The target was 5-formyltetrahydrofolate cyclo-ligase from Bacteroidota.

Target sequence: MLKTEIRKIYLQKRTAIDPKDQRIWDDLLLIQFQQLALPPVHSVLTYAAIESRKEISTDALLGYLEFRNPGLEIAYPVFDHRNSIMNAVWVTDNTFFEVNSLGISEPENGAAAAPENFDLVLVPLLSFDKAGFRVGYGKGVYDKYLKQVRPDAIKVGLSYFEPLSKIDDTDEFDIPLNYCITPQGIYEF

Starting minibinder sequence: LEGERMTLKERRTVTLVEKGGNYEEYFRFILSDEEYDRVVEVYRNEELSNEEKARRALEILRSS

Folding the sequences together gives this model.
């Protein structure tokens, strides 16, 4: 299947998720994430899930990461939609978040975090394949950003759905994940 | 609580309480000892809906 076809199918599948199933799957995702053998993590780039789009919340995963990695530094994306650019800022417990005009929760302030700072990046997606490539909302913002992270930064996707066999129209600029977590297991690439 | 301006600590606490999973261990790393005791008491109260638990948790954090 091509990315455009996959995007259409998986947007429909995500929209149709029963809230009761979503709660069960969120618990299973946390259990699976806890099984992932990560090195010490000092810094993570996460994302603020858009609940109306049924994006997977990372809040429980961050709690686990902080438990395992005292002093964990956490960053969130801030989007420049005019230029299709994603930046990251460091946050603390006292950082206020505000929903922007596109429905995305963003930190109101924070020191700039360079892409090279992160040991771990949590990546939102609609679907992924068995080679670790993903389909997002089609803006390519994460692929551009991931080119700038350290080569040894661990890129982890979260999905309610099992992988496709293959995304037929991947190209040389697409950045694969290292892992993707589903309710059923951990996929390593 | 949808659309309310929250700190990161508030947002994370409320989200975990509202989901209703096994998150008590993680509250120790988000909350002070006093906040933890009060939030966990609410979290364990089976007479409350998850939405009511979340509202009370936010009140606890803002009164601290």
């Amino acid at each position: 299947m091509l990315k455009t076809e996959i995007r259409k199918i998986y947007l429909q599948k995500r929209t149709a998720i029963d809230p009761k199933d979503q709660r069960i799957w969120d618990d299973l995702l946390l259990i699976q994430f806890q099984q992932l053998a990560l090195p010490p993590v000092h810094s993570v780039l996460t994302y603020a899930a858009i609940e109306s789009r049924k994006e997977i919340s990372t809040d429980a995963l961050l709690g686990y990461l902080e438990f395992r990695n005292p002093g964990l530094e956490i960053a969130y994306p801030v989007f420049d939609h005019r230029n299709s650019i994603m930046n990251a800022v460091w946050v603390t417990d006292n950082t206020f978040f505000e929903v922007n005009s596109l429905g995305i929760s963003e930190p109101e302030n924070g020191a700039a975090a360079a892409p090279e700072n992160f040991d771990l990046v949590l990546v939102p997606l609609l679907s992924f394949d068995k080679a670790g490539f993903r389909v997002g909302y089609g803006k390519g913002v994460y692929d551009k950003y991931l080119k700038q992270v350290r080569p040894d930064a661990i890129k982890v996707g979260l999905s309610y759905f099992e992988p496709l066999s293959k995304i037929d129209d991947t190209d040389e600029f697409d950045i694969p994940l290292n892992y993707c977590i589903t309710p059923q297991g951990i996929y390593e690439f | 609580l949808e659309g309310e301006r929250m700190t990161l600590k508030e947002r994370r606490t409320v989200t975990l309480v509202e989901k209703g999973g096994n998150y008590e261990e993680y509250f120790r790393f988000i909350l002070s000892d006093e906040e933890y005791d009060r939030v966990v008491e609410v979290y364990r109260n089976e007479e409350l809906s998850n939405e009511e638990k979340a509202r009370r948790a936010l009140e606890i954090l803002r009164s601290s």

All the structures and effects described here were computed, with each design judged at its predicted interface, and none was measured.

## Arg5Tyr + Arg11Val + Phe29Leu

The Arg5Tyr + Arg11Val + Phe29Leu variant was expected to bind far more weakly than the starting design, and it had no reliable pose. In the binder, loop residue Arg5 had rested on target Phe96 and paired with Glu108, Arg11 had paired with target Asp59, and Phe29 had leaned on target Phe67. Lost charge pairs and a smaller hydrophobic side chain were both plausible causes, so the starting design remained our working design.

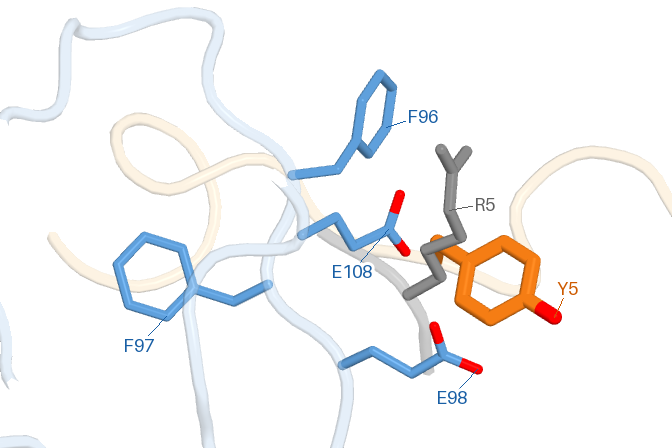
Arg5Tyr is overlaid on the earlier pose near target Phe96 and Glu108, with the old side chain gray, the new one orange and target residues blue. The close-ups each come from a single predicted structure, whose polar contacts are dashed; the text goes by what most predictions agree on, which may be fewer bonds.

## Lys19Ser

Should the binder carry Lys19Ser, the prediction ran, its affinity would hold about steady. Lys19, in the binder's first helix, had formed a salt bridge with target Asp26. Serine only grazed target Arg23, while binder Arg11 gained packing against target Phe97. The bridge therefore seemed dispensable, but with no clear gain, lysine stayed.

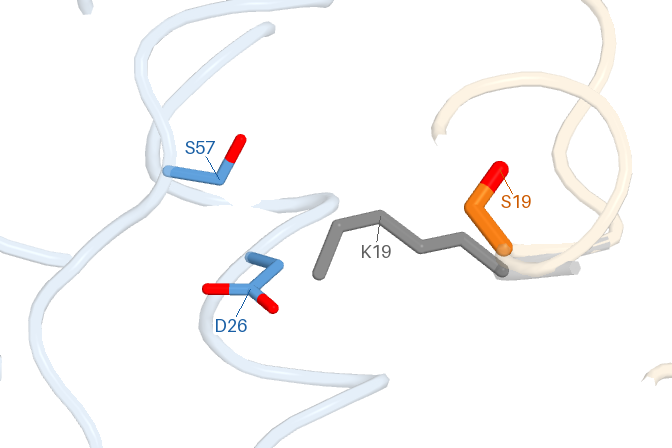
Lys19Ser is shown with target Asp26 and Ser57.

## Leu16Phe + Glu25Gln + Asn50Asp

The Leu16Phe + Glu25Gln + Asn50Asp variant looked, in the model, like a better binder, and it became the working design. The contacts did not explain why. Binder Leu16 had touched target Ala60, yet neither its replacement nor the other two positions held a steady contact. Elsewhere, binder Arg5 gained packing on target Glu98, and binder Glu18 came near the similarly charged target Glu51. No single substitution could take the credit.

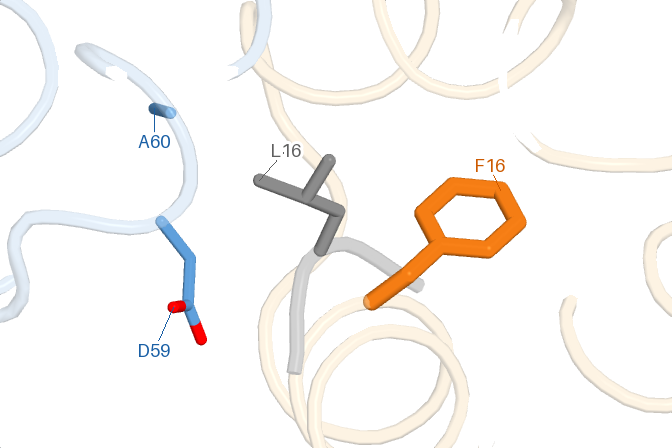
Leu16Phe is shown with target Asp59 and Ala60.

## Glu18Arg

Glu18Arg, compared with the working design, was predicted to reduce affinity sharply. On paper, it turned a repulsion between the binder's first helix and target Glu51 into an attraction, yet no trustworthy complex emerged. The target also carried Arg23 and Lys54 in this neighborhood, so a long, positive side chain may have met repulsion or crowding of its own.

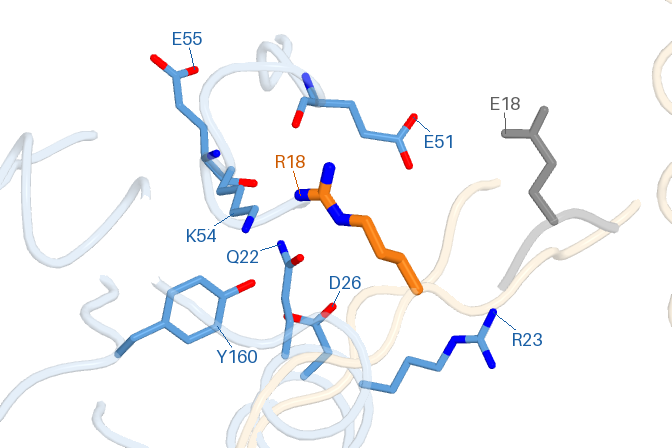
Glu18Arg is overlaid on the earlier pose near target Arg23, Asp26, Glu51 and Lys54.

## Thr7Asn

With Thr7Asn in place, predicted binding fell steeply, and the pose became uncertain. Thr7 sat just before the binder's first helix, nestled against target Asn94 and Phe96. Asparagine kept the polarity but gave up the methyl group and the branch near the backbone, suggesting that being small and polar was not enough here.

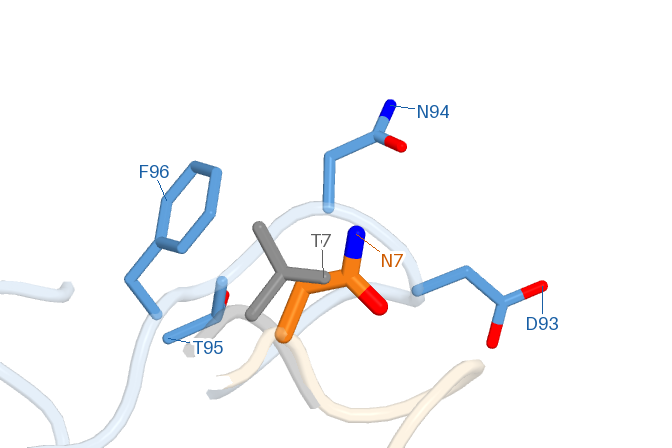
Thr7Asn is shown beside target Asp93, Asn94, Thr95 and Phe96.

## Thr7Ile + Thr15Lys + Phe29Trp

The Thr7Ile + Thr15Lys + Phe29Trp variant was expected to show much weaker binding than the working design, with no dependable placement on the target. Isoleucine kept binder Thr7's branching but lost its hydroxyl. Lysine replaced the short side chain that had hydrogen-bonded to target Asp59, and tryptophan enlarged the ring facing target Phe67. Any of these could have spoiled the fit.

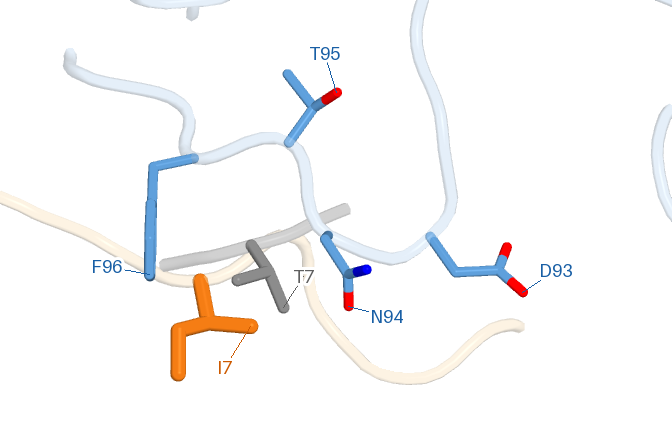
Thr7Ile is shown beside target Asp93, Asn94, Thr95 and Phe96.

## Leu8Val

Should the binder carry Leu8Val, its computed affinity would drop a long way. Leu8, at the start of the binder's first helix, had packed among target Tyr76, Thr92, Asp93 and Phe97, with its backbone hydrogen-bonded to the backbone of target Asp93 and Thr95. Valine gave no credible pose. Shorter, and branched next to the backbone, it probably could not fill that space while keeping those bonds aligned.

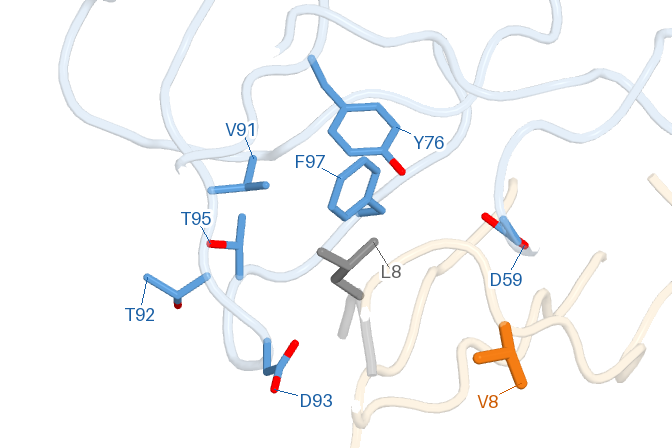
Leu8Val is overlaid on the earlier pose among target Tyr76, Thr92, Asp93, Thr95 and Phe97.

## Lys9Pro + Tyr23Asp + Tyr26Pro

The Lys9Pro + Tyr23Asp + Tyr26Pro variant looked like a far worse binder in the prediction, which could not settle on a complex. Binder Lys9 had made a backbone hydrogen bond to target Asp93, and proline has no amide hydrogen to donate. In the binder's second helix, Tyr23 had covered target Ala60, while Tyr26 had lain across target Leu30, Gly63 and Tyr64 and hydrogen-bonded to Gln34. Removing both rings and putting prolines into helices offered several possible causes, which we could not separate.

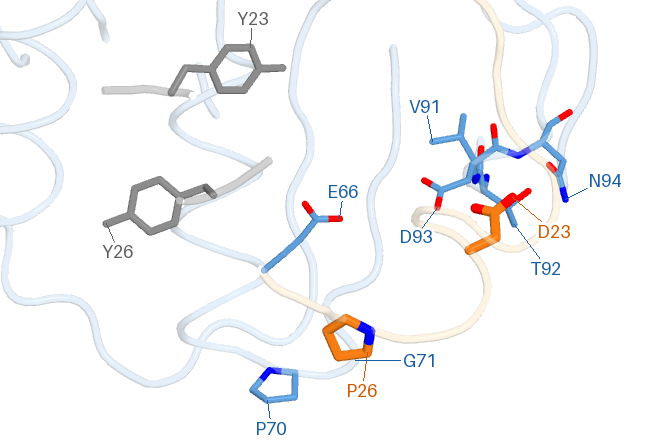
The close-up for Tyr26Pro + Tyr23Asp is overlaid on the earlier pose, with target residues including Glu66, Pro70 and Asp93.

## Lys9Tyr

Lys9Tyr, compared with the working design, was predicted to cut affinity severely, leaving the pose unresolved. Unlike proline, tyrosine could still have made the backbone hydrogen bond, so the side chain apparently mattered too. Binder Lys9 had lain against target Asp93, where a flexible, positive chain presumably suited the acidic surface better than a rigid ring.

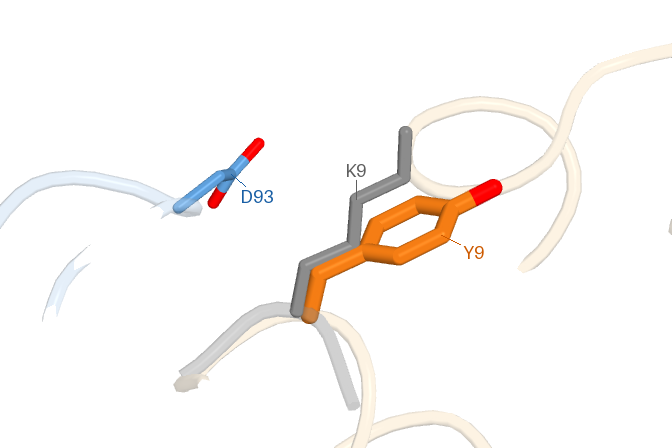
Lys9Tyr is shown next to target Asp93.

## Leu8Ile + Glu18Trp + Asn22Tyr

With Leu8Ile + Glu18Trp + Asn22Tyr in place, modelled binding dropped heavily, and no convincing arrangement remained. Isoleucine, like valine, moved the branch of binder residue 8 next to the backbone, in the snug site by target Tyr76 and Phe97. But large rings also replaced binder Glu18, near target Glu51, and binder Asn22, which had just brushed target Asp27. The result was consistent with a need for leucine's shape without establishing it.

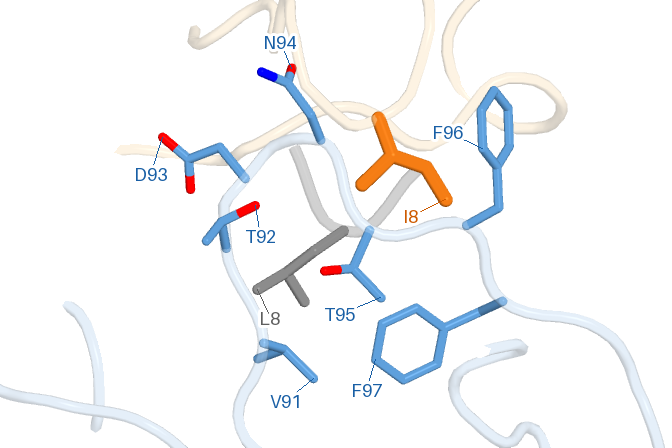
Leu8Ile is overlaid on the earlier pose beside the target stretch from Val91 to Phe97.

## Asp33Glu

The Asp33Glu variant was expected to show stronger binding, and it took over as the working design. Neither acid, in the binder's third helix, made steady contact with the target. Binder Tyr26 did gain packing on target Gln34, while binder Arg5 lost its contact with target Glu98. Glutamate favors helices more than aspartate does and may have helped indirectly, though the contacts gave no direct explanation.

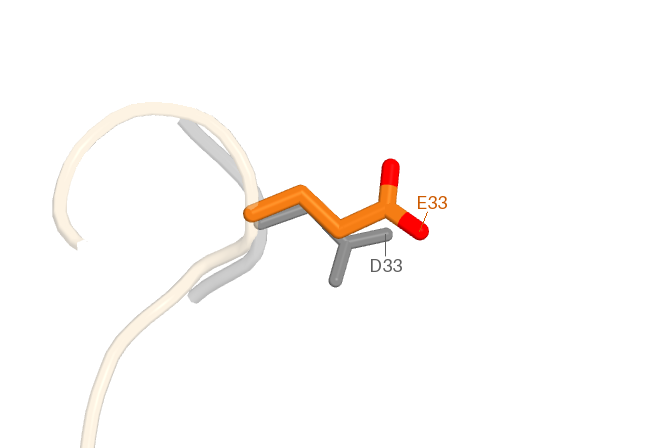
Asp33Glu is shown with no target residue close enough to draw.

## Arg5Trp

Should the binder carry Arg5Trp, its affinity was forecast to plunge, and the model could no longer place it reliably. Binder Arg5 had both packed on target Phe96 and formed a salt bridge with target Glu108. Tryptophan offered packing but no charge, as had tyrosine earlier. This time the substitution stood alone, which suggested that the site wanted arginine's reach and charge together.

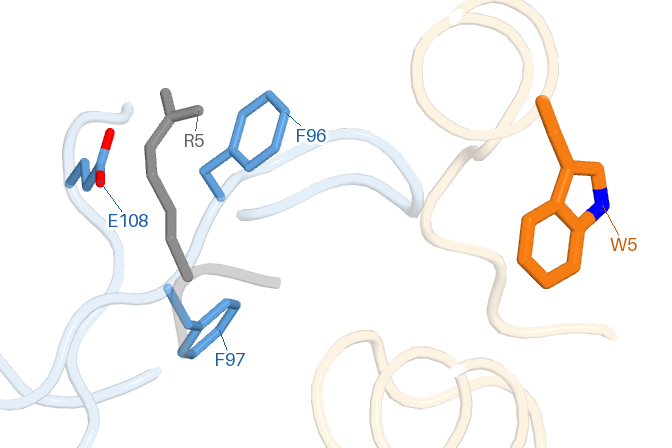
Arg5Trp is overlaid on the earlier pose near target Phe96, Phe97 and Glu108.

## Thr7Leu

The Thr7Leu variant looked like a much poorer binder computationally, with no well-defined pose. More hydrophobic bulk against target Asn94 and Phe96 evidently did not help. Taken with asparagine and isoleucine, this suggested that the binder needed threonine's particular combination of compact branching and a hydroxyl at the start of its helix.

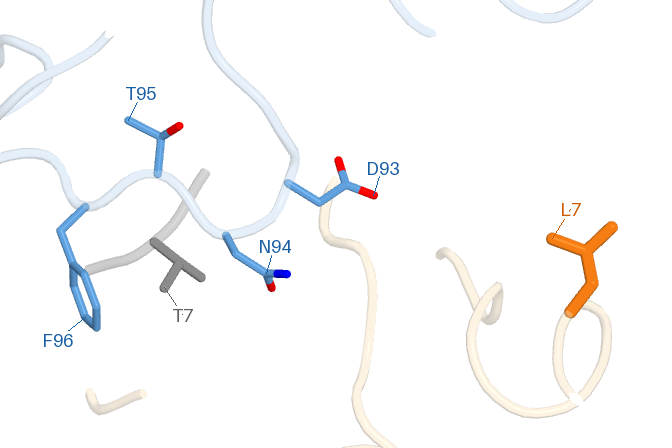
Thr7Leu is shown beside target Asp93, Asn94, Thr95 and Phe96.

## Glu4Leu

Glu4Leu, compared with the working design, was predicted to lower affinity greatly, and the complex became doubtful. Glu4, in the binder's opening loop, had made only glancing contact with target Phe97, so the contacts did not account for so large an effect. Perhaps a hydrophobic side chain shifted how that loop lay.

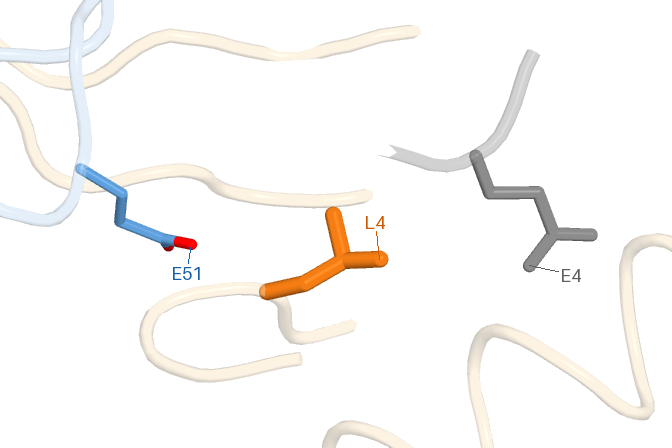
Glu4Leu is shown with target Glu51.

## Met6Phe + Tyr26Phe + Asp50Leu

With Met6Phe + Tyr26Phe + Asp50Leu in place, predicted binding fell markedly. Binder residue 6 kept its backbone hydrogen bond to target Phe97. Without its hydroxyl, binder residue 26 lost the hydrogen bond to target Gln34, and its packing, which had also reached Gln34, Tyr64 and Phe67, shrank to target Leu30 and Gly63.

Binder Asp50 had by now formed a salt bridge with target Arg23, which leucine could not replace. Binder Arg11 also came off target Phe97, and binder Asn22 lost a backbone hydrogen bond to target Asp27. The missing hydroxyl and charge were both likely contributors, though neither was tested alone.

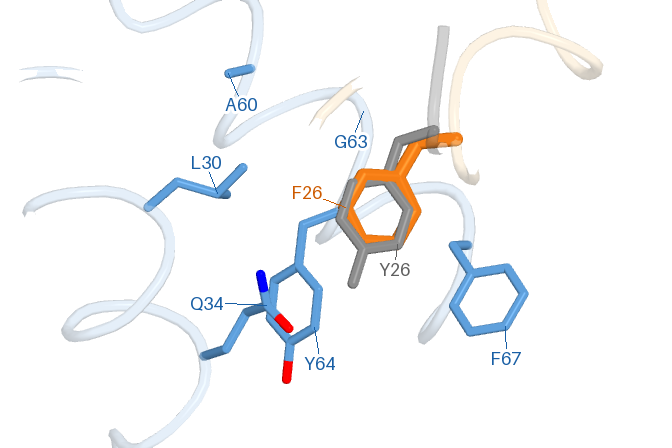
Tyr26Phe is shown among target Leu30, Gln34, Gly63, Tyr64 and Phe67.

## Lys19His

The Lys19His variant was expected to show weaker binding than the working design. Binder residue 19 traded its salt bridge with target Asp26 for a hydrogen bond to target Glu51, and binder Arg12 gained packing on target Asp59. Since serine had lost the same bridge at no clear cost in an earlier background, the ring itself may have fitted less well. Lysine stayed.

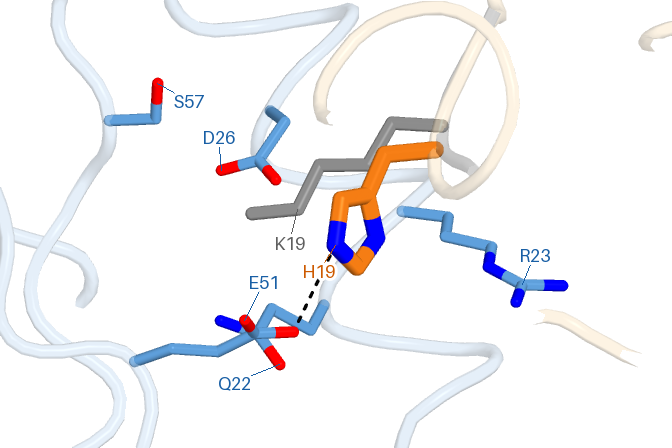
Lys19His is shown near target Arg23, Asp26 and Glu51.

## What the target wanted

The best design overall carried Leu16Phe + Glu25Gln + Asn50Asp + Asp33Glu. It had a confidently modelled interface and was predicted to bind far better than the starting design.

Final sequence: LEGERMTLKERRTVTFVEKGGNYEQYFRFILSEEEYDRVVEVYRNEELSDEEKARRALEILRSS

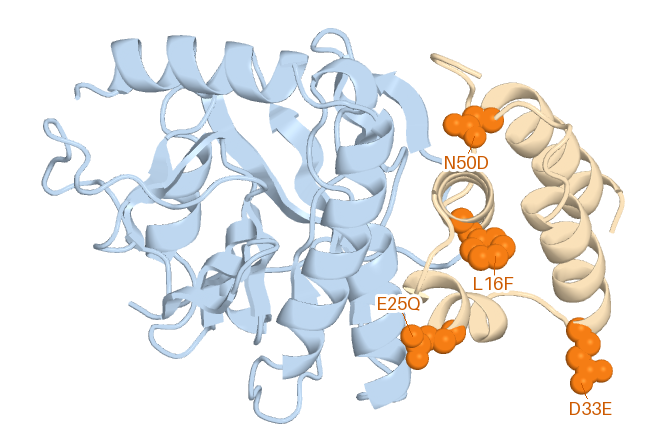
The final complex shows the target in pale blue, the binder in pale orange and the side chains changed from the start as orange spheres.

The predictions favored, above all, preserving the binder segment that met the target from Thr92 to Phe97. That meant a long, positive Arg5 for target Phe96 and Glu108, a compact Thr7, leucine's shape at position 8, and a flexible Lys9 by target Asp93, with backbone hydrogen bonds from binder residues 6, 8 and 9.

Further along, the favored design placed Tyr23, Tyr26 and Phe29 on the target helix running from Ala60 to Phe67, with the Tyr26 hydroxyl reaching target Gln34. Binder Thr15 hydrogen-bonded to target Asp59, while binder Arg12 paired with target Glu66 and Asp93, and binder Asp50 with target Arg23. Those positions were changed only in combinations or not at all, so their individual worth was less certain. Binder position 19 accepted lysine or serine better than histidine.

The predictions argued against aromatic rings at binder positions 5 and 9, any tested replacement of Thr7 or Leu8, leucine at position 4 and arginine at position 18. They favored leaving the central contacts intact, since the gains came from substitutions that made no steady target contact when first introduced.